# Nanobody swaps against a DjlA N-terminal domain protein

The target was a co-chaperone DjlA N-terminal domain-containing protein from Alphaproteobacteria.

Target sequence: MPSPVQDALIELMIVAASSDTTMTERELARIESLVGRLPVFEDFDMHRIAEVANACADKINGNGGFEEVVEAAIAAVPQKLQDTAYSLAVEVIASDLHTSQEELRFLEFMRDHLRLDRLTTAAIETAARARHRRLPDTLTQG

Starting nanobody (both chains numbered sequentially): DVQLQASGGGSVQAGGSLRLSCVASQNIFSLYAMGWYRQVPGSQRERVALIGFDRTLYAGSVEGRFTISRDNAKNSIYLQMNNLKPEDSAVYYCRAFGYDSYWGQGTQVTVSS

Predicted starting complex, target first:
């Protein structure tokens, strides 16, 4: 039986990955990697990720935007997992080669609706930036 | 496949109270959040209140006056609306979120000065 909390967390990652465009195969693979590795997704059926993604897209299209779907998903996440929810969204966005204005707007929307202090959200963002740095030995400068 | 039946709307004087109810059908295991939205003709629909796992969210304009609650045994949510203002007049809709998103039919709330 699917867990509503796991579905909500996956939806938040899906919206993060597709806030300005259709989700790419690379972005889906990143979400699958997180769902397959992280303890919050223990026992989640990996084959259901595509189902959750399709249902999420349908809800967003029928709603004219992501805000009401994201509000509901955030409400479904227990208070103890609010930092987990934010960190998953940030991880998906941070792994993208280009951070769009829509992705920044999505993270701002999440911060406005999560009950996390700014120190916590900043720590999550800083840690993600640290994980996604490139090695500095590139000689080419534009 | 989720049916939502809303009730409890009506007319009251400013300062009065109303309680809205919404009963969900049998497929509740797919629902992770439920709530109330309202719409005044010519405006966009707005979120009034949501209830999820252990969290509630309220529109700023109703915080402190409205209380959302849930009875899982009855597959129902409620909206207790106290100290009603004319600005609260709207059609109120029950909504559920699960695998899909579901709407109930609206119930009219009218608050007169």
């Amino acid at each position: 039986m699917p867990s509503p909390v796991q579905d909500a967390l996956i939806e938040l990652m899906i919206v993060a990955a597709s806030s300005d465009t259709t989700m790419t195969e690379r972005e889906l693979a990143r979400i699958e990697s997180l769902v397959g590795r992280l303890p919050v997704f223990e026992d989640f059926d990996m084959h259901r990720i595509a189902e959750v993604a399709n249902a999420c897209a349908d809800k967003i299209n029928g709603n004219g935007g992501f805000e009401e779907v994201v509000e509901a998903a955030i409400a479904a996440v227990p208070q103890k997992l609010q930092d987990t929810a934010y960190s998953l969204a940030v991880e998906v966005i941070a792994s993208d080669l280009h951070t769009s204005q829509e992705e920044l707007r999505f993270l701002e929307f999440m911060r406005d609706h999560l009950r996390l202090d700014r120190l916590t959200t900043a720590a999550i963002e800083t840690a993600a930036r640290a994980r996604h740095r490139r090695l500095p030995d590139t000689l080419t400068q534009g | 496949d989720v049916q939502l039946q809303a009730s409890g709307g009506g007319s009251v004087q400013a300062g009065g109270s109303l309680r809205l109810s919404c009963v969900a059908s049998q497929n509740i295991f797919s629902l992770y959040a439920m709530g109330w939205y309202r719409q005044v003709p010519g405006s966009q629909r707005e979120r009034v209140a949501l209830i999820g796992f252990d969290r509630t969210l309220y529109a700023g304009s109703v915080e402190g006056r409205f209380t959302i609650s849930r009875d899982n045994a009855k597959n129902s949510i409620y909206l207790q609306m106290n100290n009603l203002k004319p600005e609260d007049s709207a059609v109120y809709y029950c909504r559920a979120f699960g695998y899909d998103s579901y709407w109930g039919q609206g119930t009219q709330v009218t608050v007169s000065s």

All structures were computed, and every effect on binding was inferred from those models rather than measured.

## The three CDRs

The first design was F29L/Y32N/F53G/R95P. The binder's F29 touched target M1, while Y32 lay among P4, A8, A72, A73 and A76 and hydrogen-bonded to E11 and K59. F53 met A75 and P78, and R95 bonded to N63 and E68. The predicted outcome was a steep decline in binding, so the starting nanobody remained the current lead. No reliable pose emerged, perhaps because so many contacts were disturbed at once.

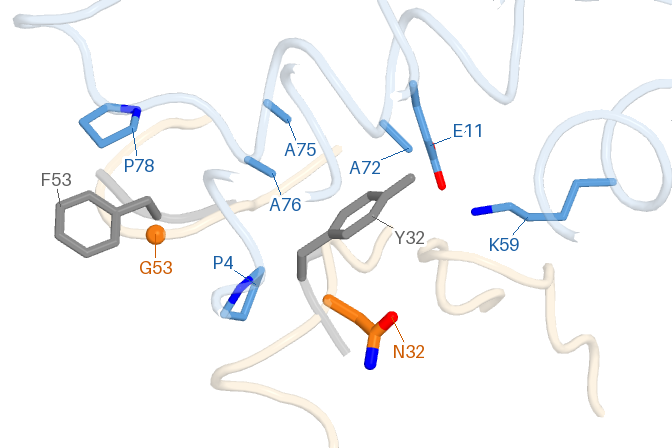
Y32N and F53G overlaid on the earlier pose near P4, E11, A75 and P78, with old side chains gray, new ones orange and target residues blue. Each close-up shows one of several predicted models, with close polar atoms joined by dashes; the description keeps to bonds found in a majority of the models.

Next came Y99V in CDR3, where the tyrosine rested against target E51 and A55. The modelled complex was much more stable, and this became the current lead. Valine contacted D7 and V52, and its backbone hydrogen-bonded to K59. The smaller side chain probably let the loop sit closer.

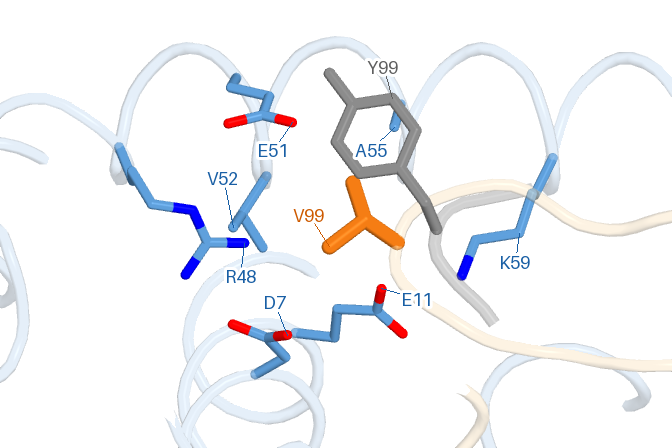
Y99V beside target D7, E51, V52, A55 and K59.

With F29L/G98S, the swaps fell on a residue grazing target P4 and a glycine whose backbone bonded to K59. The nanobody was predicted to bind far less readily, and both were dropped. Its placement was too uncertain to show which swap was responsible.

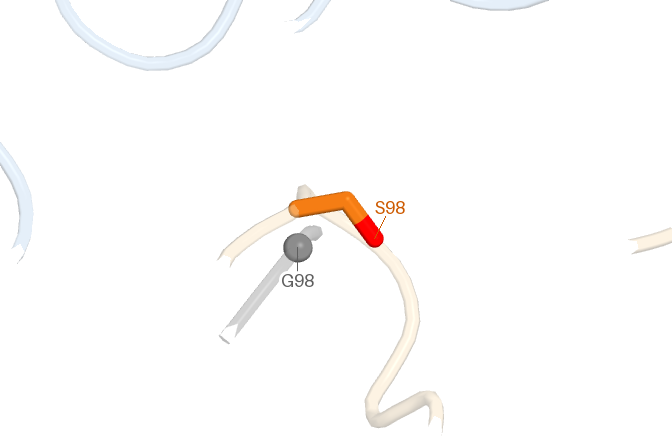
G98S, with no target residue close enough to be drawn.

## Facing the helix around E71 and A72

L50F replaced a CDR2 leucine that leaned on target E71. The swap sharply reduced predicted binding and was discarded. There was no dependable pose, though a rigid ring may fit poorly so close to the helix.

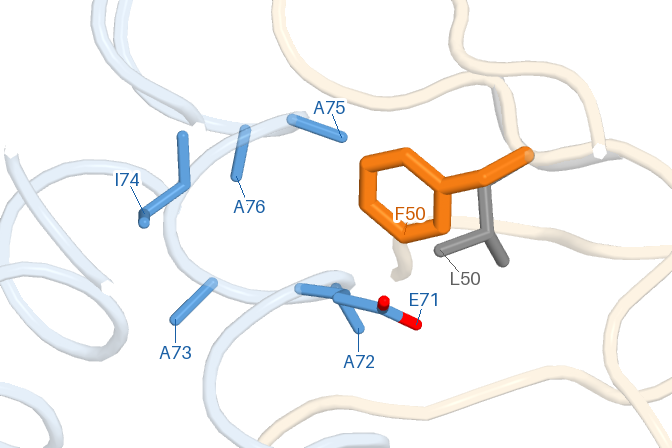
L50F overlaid on the earlier pose beside target E71, A72 and A75.

F97E changed the CDR3 ring covering target A72. According to the model, binding decreased greatly, so F97 stayed. No convincing complex formed. Glutamate likely removed nonpolar cover from A72 while bringing negative charge near E68.

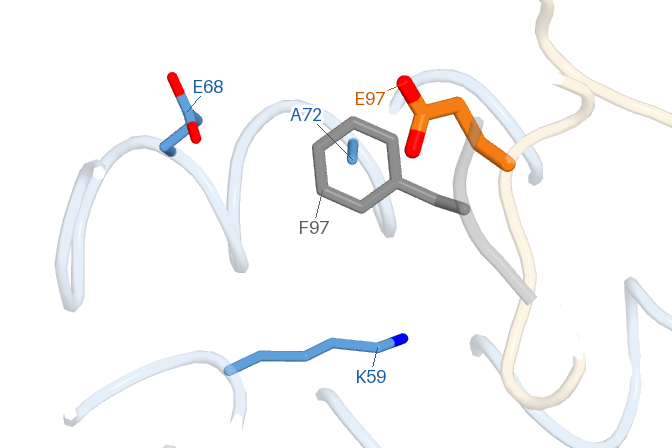
F97E near target K59, E68 and A72.

The next swap was L57N, at a CDR2 residue that only brushed target E71, A75 and H113. The expected result was a decline in binding, and the current lead stood. Asparagine held no consistent contact, while the binder's D54 lost its packing against P78 and R95 its hydrogen bond to N63. A small shift of the whole nanobody could explain those distant losses.

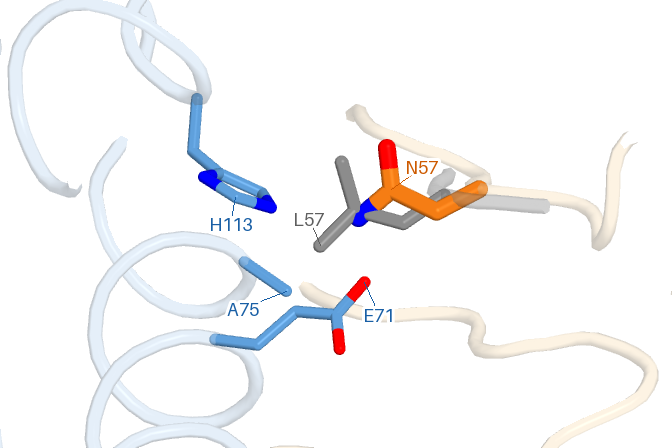
L57N near target E71, A75 and H113.

F29K/G52P/L57I/F97Y combined three lightly contacting positions (F29 near target P4, G52 near A75 and A76, L57 near E71, A75 and H113) with the ring over A72. The computed complex was far less stable, and none was kept. Proline might have distorted CDR2, but without a trustworthy pose no single swap could be blamed.

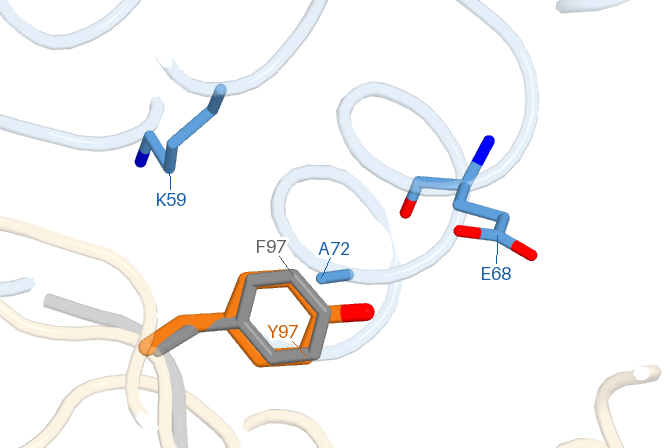
F97Y overlaid on the earlier pose near target K59, E68 and A72.

R95Y exchanged the CDR3 arginine that formed a salt bridge with target E68 and a hydrogen bond with N63. This design was expected to bind much less readily and was set aside. Tyrosine reached A72 but kept neither polar link, and the binder's Y32 lost its hold on E11, K59 and A72. The charge pair probably helped position the neighboring loops.

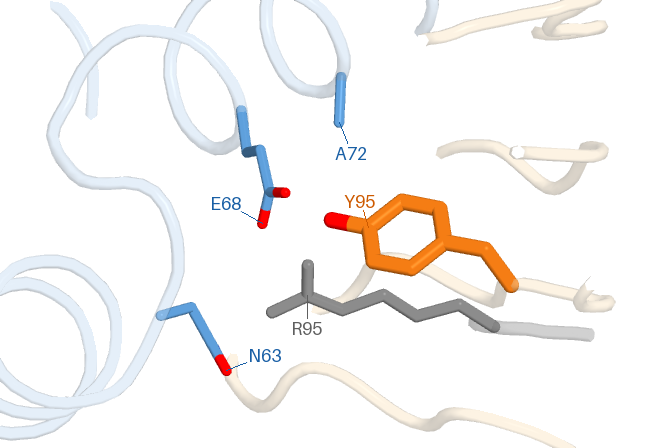
R95Y among target N63, E68 and A72.

## Loop contacts from P4 to R115

In F29L/F53W/D54I/V99H, the outgoing F29 skimmed target P4, and F53 sat against V5 and A76. D54 touched P78 and bonded to the Q79 backbone, while V99 met D7, V52 and K59. The set heavily reduced predicted binding and went no further. The model could not settle on a pose. Added bulk at 53 and 99 or the missing aspartate were all plausible causes.

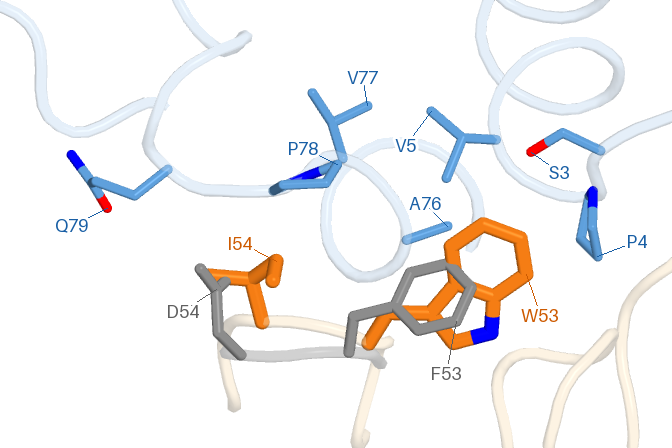
F53W and D54I overlaid on the earlier pose near target V5, A76, P78 and Q79.

Y32L/D100Y replaced the CDR1 tyrosine that filled the patch around target P4, A8 and A76 and bonded to E11 and K59, along with a CDR3 aspartate lightly touching A55 and K59. In the model, binding increased, making this the current lead. L32 kept P4, A8, A73 and A76 without the hydrogen bonds, and Y100 settled against A55, although D54 slipped off P78. Nonpolar packing seemed to suit both alanine-bearing surfaces, but the two contributions could not be separated.

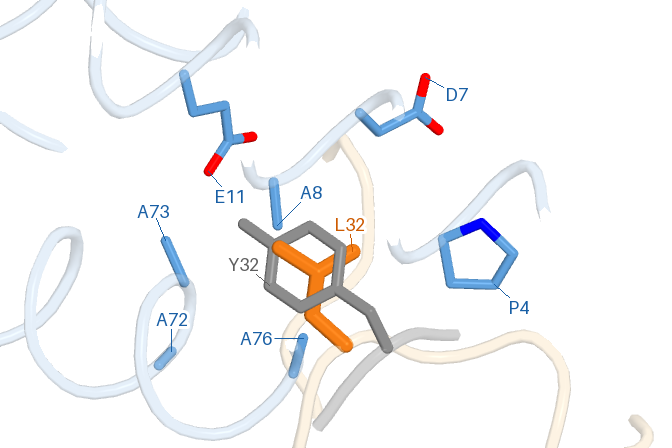
Y32L among target P4, A8, E11, A73 and A76.

Then came S30D/R55Q/L57K/G98S. The binder's S30 and L57 just reached target P4 and E71 respectively, R55 sat near the similarly charged R115, and G98 bonded to K59 through its backbone. The predicted outcome was an improvement, and all four entered the current lead.

Q55 hydrogen-bonded to the I74 backbone and S98 kept the K59 bond, while D30 and K57 made only glancing contacts. Elsewhere, the binder's Y37 and Y100 gained hydrogen bonds to E68 and E51, and V99 reached A55. Relief of charge repulsion may have contributed. Serine was evidently tolerated at 98 here, which cast suspicion on F29L in the earlier pair.

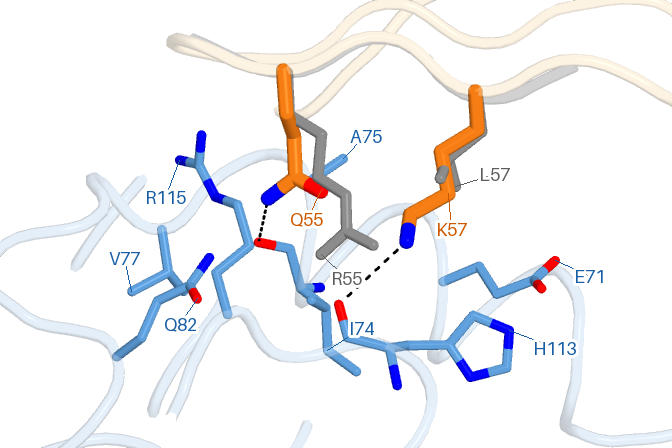
R55Q and L57K near target E71, I74, H113 and R115.

L32S/Q55R altered the leucine nestled against target P4, A8 and A76 and the glutamine bonded to I74. The modelled complex was less stable, so both were rejected. Serine made only faint contacts. R55 touched A75 and bonded to Q82 and the H113 backbone, and K57 gained a salt bridge with E71, but R55 was again close to R115. Lost packing, renewed repulsion or both apparently outweighed the extra polar bonds.

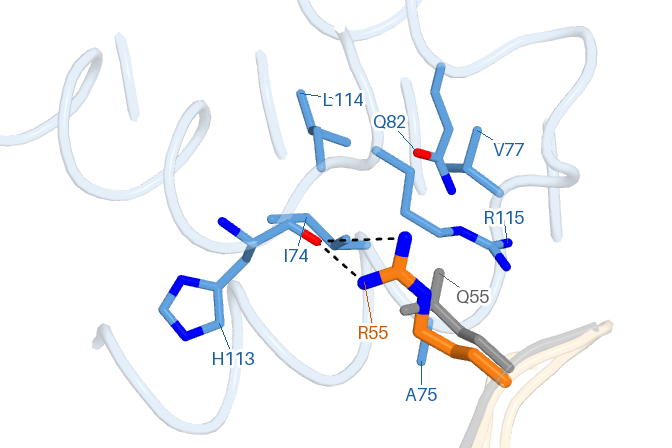
Q55R near target I74, Q82, H113 and R115.

## CDR2 and the neighboring loops

L50K put a positive charge where leucine pressed against target E71. The nanobody was predicted to bind far less readily, and L50 stayed. No credible pose appeared despite the nearby glutamate. Together with L50F, this suggested a snug site suited to leucine's shape and nonpolar character.

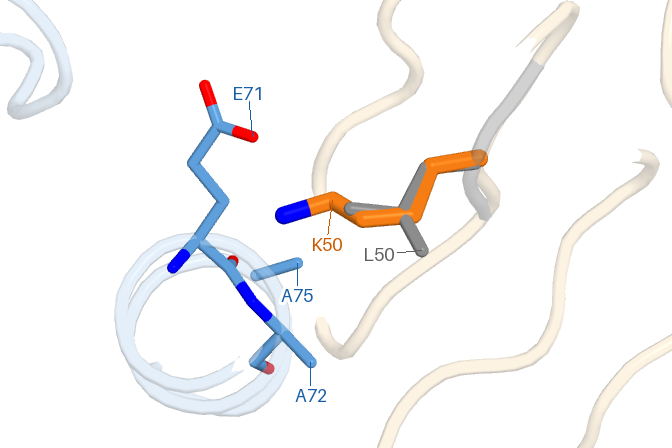
L50K overlaid on the earlier pose beside target E71, A72 and A75.

F29S/F53V removed two rings. F29 grazed target P4, while F53 lay against A76 and P78 and shared a backbone hydrogen bond with A75. The pair boosted predicted binding and became the current lead. Both new residues kept those contacts, and Q55 lost its bond to I74. Neither ring appeared necessary, but the contacts did not explain the gain.

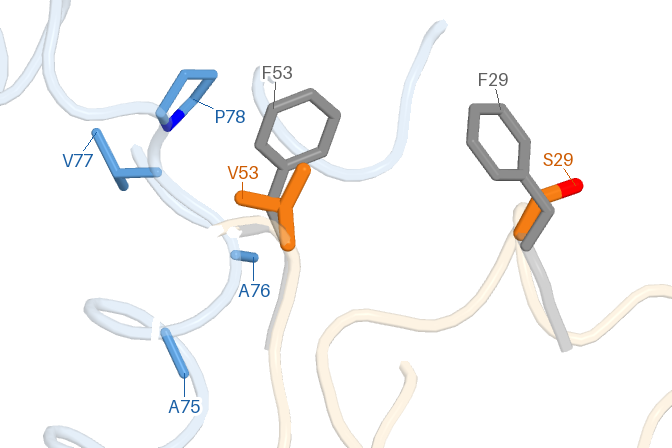
F53V and F29S, with target A75, A76, V77 and P78.

L32A/F97Y/S98A/Y100K changed the residues meeting target P4, A8 and A76 (L32), A72 (F97), K59 (S98), and E51 and A55 (Y100). According to the model, binding decreased, and the current lead was retained. Y97 and A98 preserved their predecessors' contacts, but A32 reached only A76, and K100 lost E51 and merely brushed A55. The binder's L50 gained A75, while A33 lost A72 and V99 lost A55. Thinner packing at 32 and 100 was a likely, though unisolated, cause.

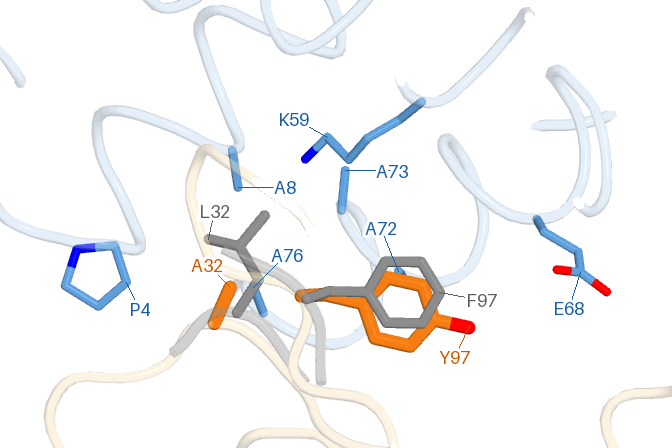
L32A and F97Y near target P4, A8, A72 and A76.

L50I/D54N swapped the leucine against target E71 and the aspartate bonded to the Q79 backbone. The computed outcome was a large decline in binding, and neither was kept. I50 moved to A72, N54 bonded to A75 and V77 instead of Q79, and the binder's V53 lost A76 and P78. CDR2 seemed to have slid along the target, which either swap could have caused.

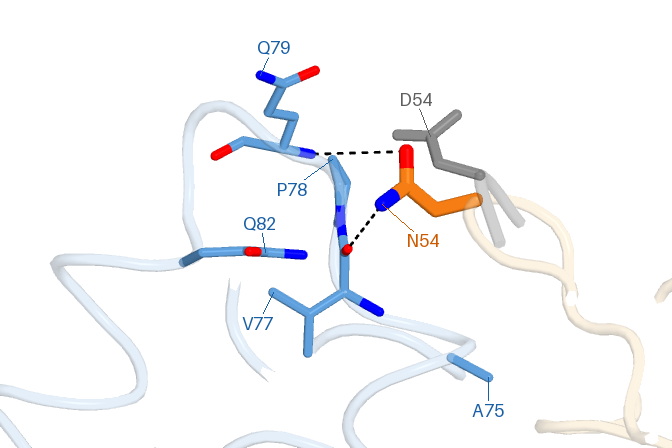
D54N near target A75, V77, P78 and Q79.

## The whole interface

The best design carried F29S/S30D/Y32L/F53V/R55Q/L57K/G98S/Y99V/D100Y. It was predicted to bind far better than the starting nanobody, with a confidently modelled interface.

Final sequence: DVQLQASGGGSVQAGGSLRLSCVASQNISDLLAMGWYRQVPGSQRERVALIGVDQTKYAGSVEGRFTISRDNAKNSIYLQMNNLKPEDSAVYYCRAFSVYSYWGQGTQVTVSS

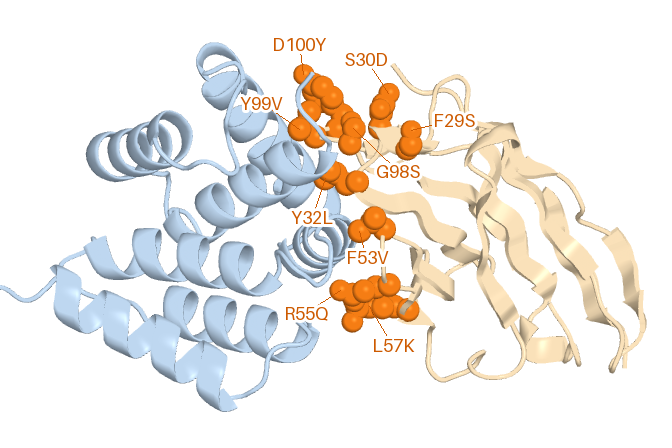
The final complex, with the target pale blue, the binder pale orange and side chains that differ from the start as orange spheres.

The predictions favored nonpolar cover for the target's small helical residues: binder L32 against P4, A8 and A76, F97 over A72, and L50 against E71. Around that core, they favored the binder's R95 and R47 pairing with target E68 and E71, and Y37 bonding to E68, although only R95 was tested.

In CDR3, the models preferred a compact valine at 99 and backbone bonds from 98 and 99 to target K59, with Y100 lying over E51 and A55. In CDR2, the best arrangement had V53 against A76 and P78, its backbone bonded to A75, and D54 reaching Q79.

The predictions argued against replacing L50 or R95, putting an acid at 97 or shortening 57 to asparagine. Less directly, since these came in combinations, they disfavored shrinking 32 to serine or alanine and placing a positive charge at 55 beside target R115.